Biochemist: The target is an oxidoreductase FAD/NAD(P)-binding domain-containing protein from leotiomyceta.

Target sequence: MPIGEEIEIRGPTGDIVYNGNGMFVIEGKQMTFEKVNLVLGGSGITPGYALIARVLLSAGDKTELRVVDANKTEGDILLHESLDEFEKDHGEQLKVTHVLSHPSEKWKGKKGHVNADILKEALFAPGEDTVVFLCGPPTMIQKAVLPALRDWGFTEEKNVFGF

Starting nanobody, numbered sequentially along the chain: EVQLVESGGGLVQTGGSLRLSCTASGSLSSFIVMGWYRQVPGTQYELVAGITSTEGTGYEDSVKGRFTISRDNAKNTLYLQMNSLKPEDTGMYYCAGDSGRRLRLSWGQGTQVTVSS

Modelled complex:
Amino acid sequence: MPIGEEIEIRGPTGDIVYNGNGMFVIEGKQMTFEKVNLVLGGSGITPGYALIARVLLSAGDKTELRVVDANKTEGDILLHESLDEFEKDHGEQLKVTHVLSHPSEKWKGKKGHVNADILKEALFAPGEDTVVFLCGPPTMIQKAVLPALRDWGFTEEKNVFGF
Amino acid sequence: EVQLVESGGGLVQTGGSLRLSCTASGSLSSFIVMGWYRQVPGTQYELVAGITSTEGTGYEDSVKGRFTISRDNAKNTLYLQMNSLKPEDTGMYYCAGDSGRRLRLSWGQGTQVTVSS
Repeated sequence: MPIGEEIEIRGPTGDIVYNGNGMFVIEGKQMTFEKVNLVLGGSGITPGYALIARVLLSAGDKTELRVVDANKTEGDILLHESLDEFEKDHGEQLKVTHVLSHPSEKWKGKKGHVNADILKEALFAPGEDTVVFLCGPPTMIQKAVLPALRDWGFTEEKNVFGF
Repeated sequence: EVQLVESGGGLVQTGGSLRLSCTASGSLSSFIVMGWYRQVPGTQYELVAGITSTEGTGYEDSVKGRFTISRDNAKNTLYLQMNSLKPEDTGMYYCAGDSGRRLRLSWGQGTQVTVSS
């Protein structure tokens, strides 16, 4: 039945299992990342939130998280209060950057669409212990996010995965 | 793999109410987050309402004040109470959940909601 993502141009990342403390199994291969970037949009917030919560609520898990969450308006930021509570309680470990394409005039955060400058400001840079997980609208991922990450030094299927 | 089964959809007139149910084959408490999605054929899935394991909730703007998501861990069931239904609420409604162990949602098969004028 239907799923919340559609990644047709880049090969989909198959099974990704999180075993805690930065330890992932990705397509059967064990990988450990200390710095985890999430680029989320729309309904991608649900599985993104699940990973964030699993990291932050696990005693002893020191994995650092940086999140870019893209939406149209303030009202489209689902689970906004829950994410705010996590940042308040875990501000050393979690930072969330909301990007709105159609914000109100009161909005103080990032405006527009996700681009290279926003990603470089919000996320951990490429490194051996750094990963990016992507979940959101295919157009955003294919046309904006993947090209920017590639130019920045990330490599698909090595340290960038869709989910 | 936990399976999710929706029920409670149907045909209802504008202004009416429905309550959708979603029963899990495993423990509902294993999900860190659950939600209801809807789709009109030919469109993308829309996350309508979400609920966290600590009972934080979120709603899409068009349903705020009309829809209420809740869960009953003792009955292993997630609910969506839909009031003041409008024709634009018509669609296939899916229950989904994520435990945080696999970076993917578990989905149900869907239940049809049709709101007539």

No binder here has been made or tested; all structures and binding effects are predictions.

In the first round, what do leucine in place of the binder's Ile32 and proline in place of its Thr52 do to binding?

Structural biologist: They leave predicted binding about the same. In CDR1, Leu32 keeps isoleucine's contacts with the target's Ala50, Ala53 and Arg54 but loses Tyr49. In CDR2, proline lies against the target's Tyr49 and Leu79, as threonine does. New hydrogen bonds nearby may offset lost framework contacts with the target's Pro2. The starting design stays.

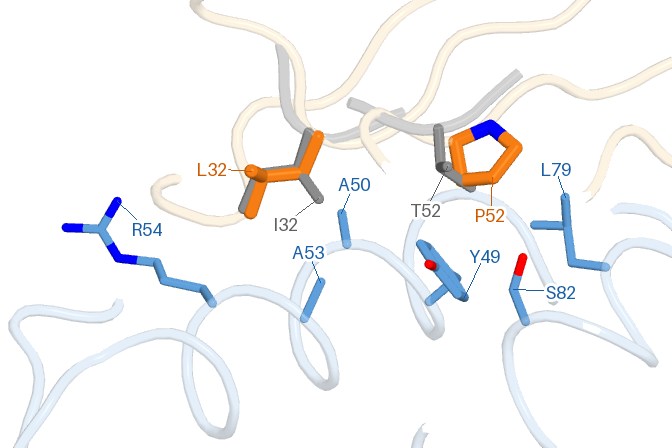
Leucine in place of Ile32 and proline in place of Thr52 near the target's Tyr49, Ala50, Ala53 and Leu79, with old side chains gray, new ones orange and target residues blue. Dashes in these pictures mark polar contacts in a single prediction; a bond that most other predictions lack is treated as absent in the text.

Biochemist: Are valine in place of Ile32 and glutamate in place of Arg101 predicted to strengthen or weaken binding?

Structural biologist: To strengthen it. The smaller valine touches only the target's Ala50 and Ala53. In CDR3, glutamate keeps the backbone hydrogen bond to the target's Tyr18 and removes a positive charge beside its Arg54. Relieving that repulsion may help, but neither substitution can be credited alone. Both enter the best design so far.

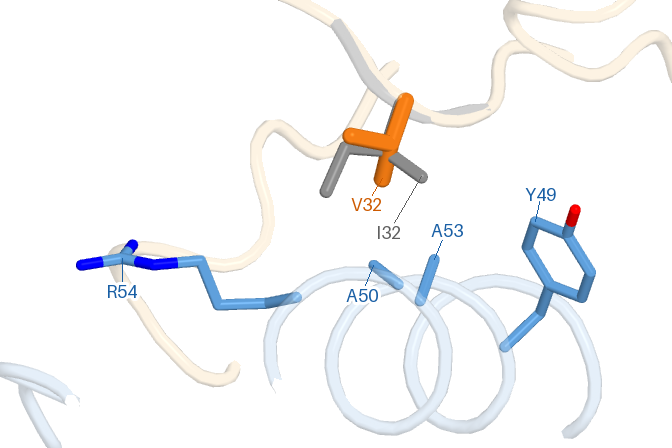
Valine in place of Ile32, with the target's Tyr49, Ala50, Ala53 and Arg54.

Biochemist: Does glutamate in place of Leu103 make the nanobody bind better?

Structural biologist: No, predicted binding is far worse. This CDR3 leucine nestles among the target's Ile16, Phe24, Leu51, Phe133 and Phe163. Glutamate keeps the backbone hydrogen bond to Ile16 but loses Phe24 and Phe133, and the binder's Arg102 loses its salt bridge to the target's Asp15. Burying a charge in so oily a pocket is probably costly. Leucine stays.

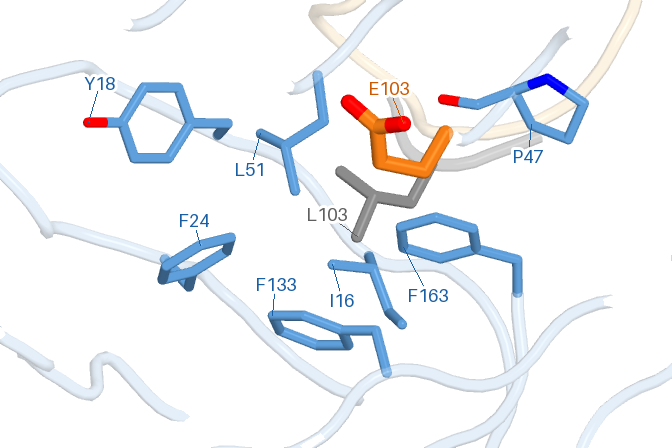
Glutamate in place of Leu103, with the target's Ile16, Phe24, Leu51, Phe133 and Phe163.

Biochemist: Does phenylalanine in place of Asp98 tend to improve or spoil binding?

Structural biologist: It tends to spoil it in the predictions. This CDR3 aspartate rests on the target's Ala50. Phenylalanine also reaches Tyr49 and Ala53, but the nanobody docks differently, suggesting that the ring does not fit the original arrangement. Aspartate stays.

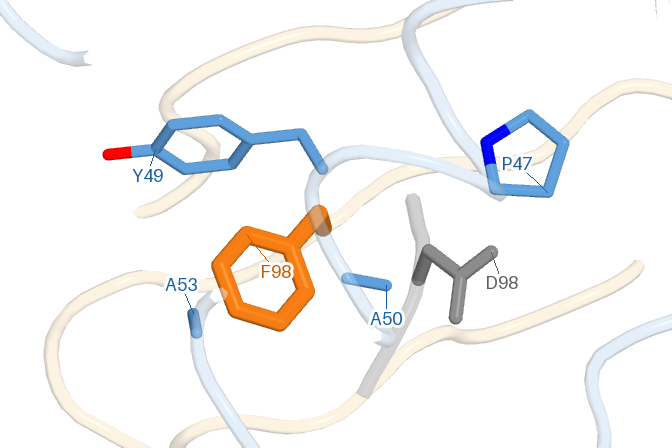
Phenylalanine in place of Asp98, with the target's Pro47, Tyr49, Ala50 and Ala53.

Biochemist: Is histidine in place of Leu103 expected to increase affinity?

Structural biologist: No, a large decrease is expected. The nanobody has no reliably predicted placement, so I cannot describe histidine's contacts. Its polar ring is presumably a poor match for the hydrophobic pocket that leucine fills, and leucine is kept.

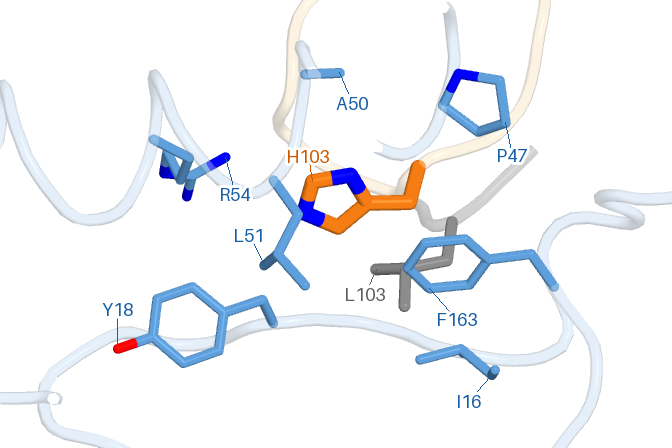
Histidine in place of Leu103, with the target's Ile16, Tyr18, Leu51 and Phe163.

Biochemist: Explain what leucine in place of Glu101 does to binding.

Structural biologist: It leaves predicted binding essentially unchanged. Leucine keeps the backbone bond to the target's Tyr18 and adds contact with its Arg54, which also bonds to the backbone of the binder's Ser99. These additions bring no clear benefit, so glutamate stays, though a negative charge seems unnecessary here.

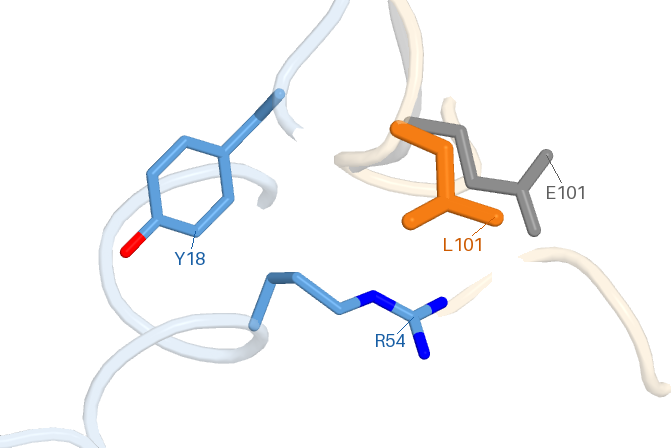
Leucine in place of Glu101, with the target's Tyr18 and Arg54.

Biochemist: Is tryptophan in place of Glu101 predicted to strengthen or weaken binding?

Structural biologist: To strengthen it. The backbone bond remains, and the broad indole lies against the target's Tyr18, Asn19 and Arg54. The bond from the binder's Ser99 appears again, but leucine gives that too, so the wider coverage is the likelier explanation. Trp101 joins the best design so far.

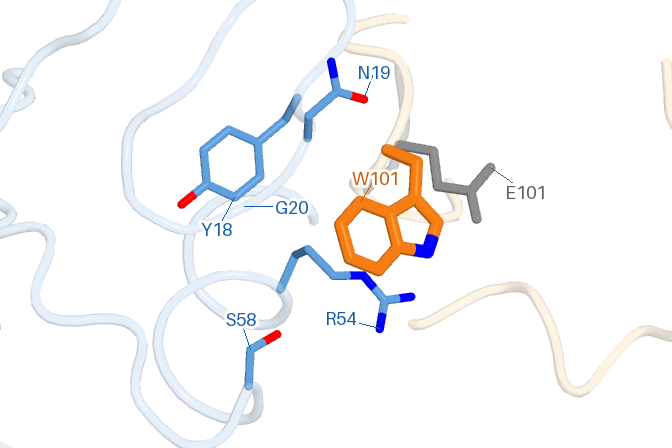
Tryptophan in place of Glu101, with the target's Tyr18, Asn19 and Arg54.

Biochemist: Does leucine in place of Gly58 give better binding?

Structural biologist: No, the modelled binding is much worse. This CDR2 glycine only grazes the target's Leu78 and Leu79. Leucine presses against both, but the binder's Tyr37 loses its contact with the target's Ser43 and its hydrogen bond to Thr46, while the binder's Leu47 leaves Leu78. The added bulk may prop the framework away from the target. Glycine stays.

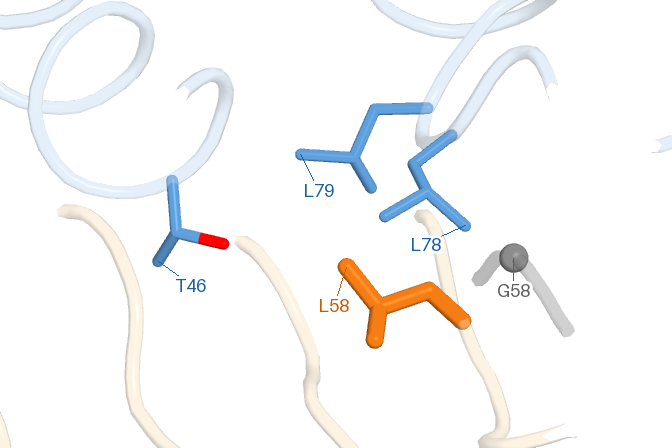
Leucine in place of Gly58, with the target's Thr46, Leu78 and Leu79.

Biochemist: Do threonine in place of Ser30 and valine in place of Leu103 improve or spoil binding?

Structural biologist: They are predicted to spoil it. Position 30, in CDR1, just brushes the target's Arg54 either way. Valine touches only the target's Ile16 and Phe163, and loses the backbone bond to Ile16. I suspect it is too short for the pocket, although the paired substitutions leave that unproven. Neither is kept.

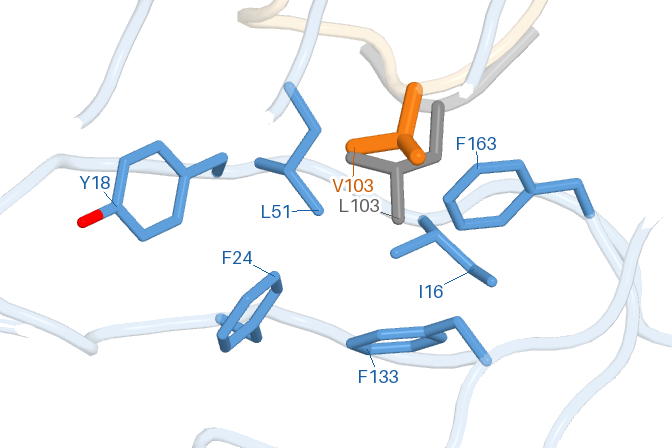
Valine in place of Leu103, with the target's Ile16, Phe24, Leu51, Phe133 and Phe163.

Biochemist: Is leucine in place of the binder's Gly50 expected to increase affinity?

Structural biologist: Yes, an increase is expected. This CDR2 glycine scarcely reaches the target's Leu79, whereas leucine fits against Thr46, Leu78 and Leu79, probably filling a largely hydrophobic gap. The binder's Lys64 also gains a hydrogen bond to the backbone of the target's Gly75. Some contacts go, including the salt bridge from the binder's Arg104 to the target's Asp15, yet Leu50 enters the best design so far.

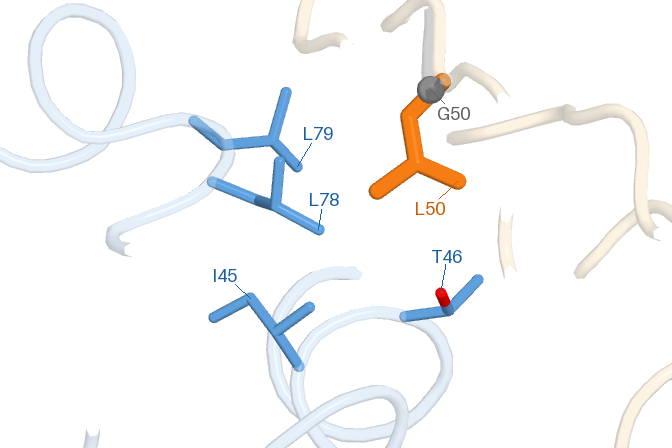
Leucine in place of Gly50, with the target's Thr46, Leu78 and Leu79.

Biochemist: What does serine in place of Tyr59 do to binding?

Structural biologist: It makes little predicted difference. Both residues at this CDR2 position only skim the target's Leu78, so the ring apparently contributes little to the interface. Tyrosine stays.

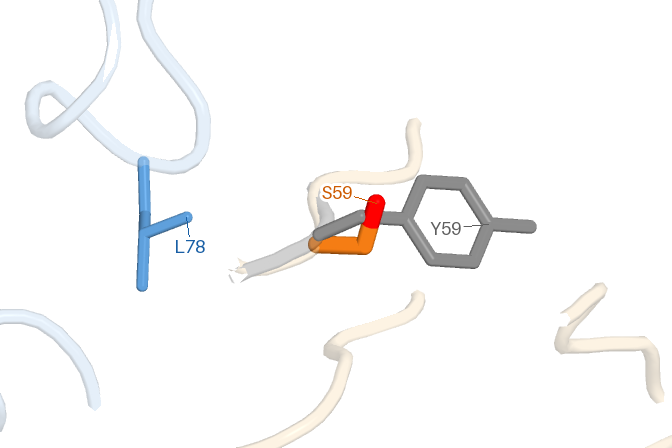
Serine in place of Tyr59, with the target's Leu78.

Biochemist: Is phenylalanine in place of Leu105 predicted to strengthen or weaken binding?

Structural biologist: To weaken it greatly. This CDR3 leucine sits on the target's Thr46. Phenylalanine adds Pro47 and Ala50, but the nanobody shifts: its Leu50 loses the target's Leu78, its Trp101 no longer lies against Tyr18, and its Ser99 loses the bond to Arg54. The ring seems too bulky for this spot, so leucine stays.

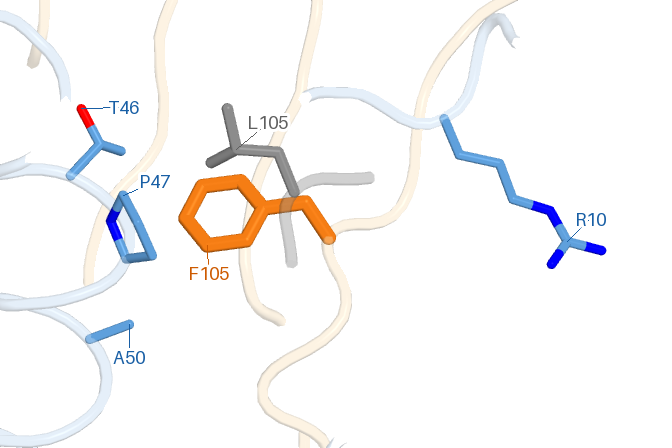
Phenylalanine in place of Leu105, with the target's Thr46, Pro47 and Ala50.

Biochemist: Do threonine in place of Val32 and asparagine in place of Gly58 make it bind better?

Structural biologist: No, it is predicted to bind far worse. Threonine trades valine's nonpolar contact with the target's Ala50 for a hydrogen bond to that residue's backbone. Asparagine meets the target's Leu78 and Leu79 and bonds to the Leu79 backbone. However, the binder's Leu50 loses Thr46 and Leu78, and its Leu47 loses Ser43. Crowding at position 58 would fit the earlier round with leucine, though threonine may contribute. Both are dropped.

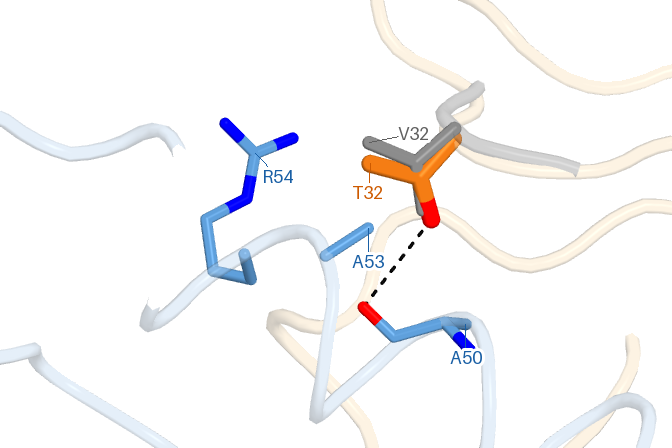
Threonine in place of Val32, with the target's Ala50, Ala53 and Arg54.

Biochemist: Does asparagine in place of Thr52 tend to improve or spoil binding?

Structural biologist: It seems to do neither in the predictions. Asparagine still touches the target's Tyr49 and makes hydrogen bonds to Tyr49 and Ser82, but gives up threonine's contact with Leu79. The exchange may simply be even, since polar groups must shed water to form such bonds. Threonine stays.

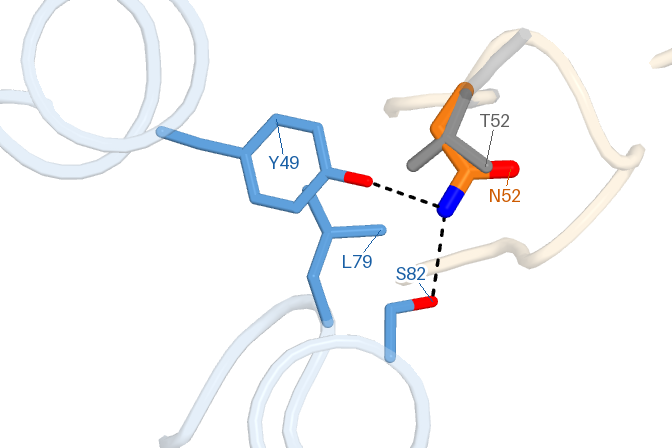
Asparagine in place of Thr52, with the target's Tyr49, Leu79 and Ser82.

Biochemist: Are alanine in place of Val33 and leucine in place of Gly58 expected to increase affinity?

Structural biologist: No, a steep drop is expected. In CDR1, valine spans the target's Thr46, Tyr49 and Ala50, while alanine reaches only Tyr49. Leu58 again meets the target's Leu78 and Leu79, the nanobody shifts, and its Leu47 and Leu50 both lose Leu78. Leu58 fares badly alone too, so alanine's share is unclear. Neither is kept.

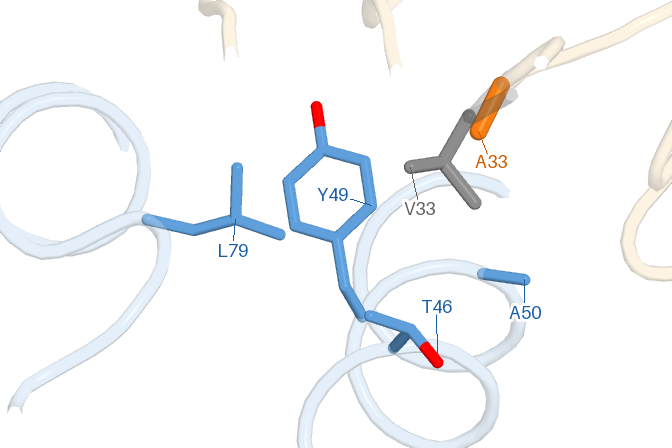
Alanine in place of Val33, with the target's Thr46, Tyr49, Ala50 and Leu79.

Biochemist: Explain what alanine in place of Thr54 and phenylalanine in place of Leu103 do to binding.

Structural biologist: They impair predicted binding. In CDR2, alanine loses threonine's faint contact with the target's Tyr49. Phenylalanine touches only the target's Ile16, giving up Leu51, Phe133, Phe163 and the backbone bond. The pocket probably demands the right shape as well as hydrophobicity, though this pair does not isolate the ring's effect. Both are dropped.

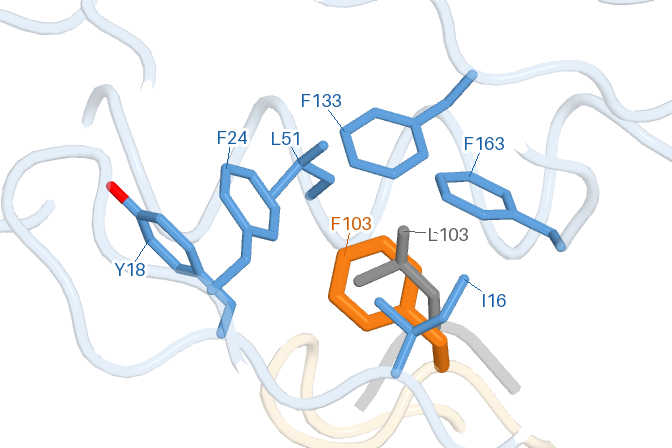
Phenylalanine in place of Leu103, with the target's Ile16, Leu51, Phe133 and Phe163.

Biochemist: Which design is best overall?

Structural biologist: The one with valine in place of Ile32, leucine in place of Gly50 and tryptophan in place of Arg101. It is predicted to bind far better than the start, with a confidently modelled interface.

Final sequence: EVQLVESGGGLVQTGGSLRLSCTASGSLSSFVVMGWYRQVPGTQYELVALITSTEGTGYEDSVKGRFTISRDNAKNTLYLQMNSLKPEDTGMYYCAGDSGWRLRLSWGQGTQVTVSS

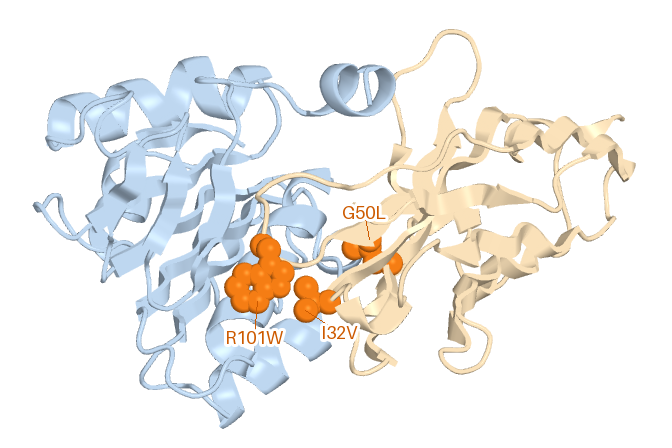
The whole final complex, with the target pale blue, the binder pale orange and side chains that differ from the start as orange spheres.

Biochemist: What does this target want from a binder?

Structural biologist: The predictions favor well-fitted hydrophobic side chains, supported by backbone hydrogen bonds from CDR3 to the target's Ile16 and Tyr18. They favor leucine at binder position 103, in the pocket around the target's Ile16, Leu51, Phe133 and Phe163, and a broad aromatic at 101, across Tyr18, Asn19 and Arg54. The binder's Leu50 covers the target's Thr46, Leu78 and Leu79, and its compact Val32 and Val33 lie along the helix around Ala50. The binder's Tyr37 and Arg102 supply polar links to the target's Thr46 and Asp15. Binder positions 52 and 59 appear more tolerant.

The predictions disfavor charged or polar residues at 103, and probably shorter or bulkier ones too. They also argue against phenylalanine at 98 or 105 and against enlarging Gly58. Added bulk seems to help only where there is room for it without unseating the rest of the nanobody.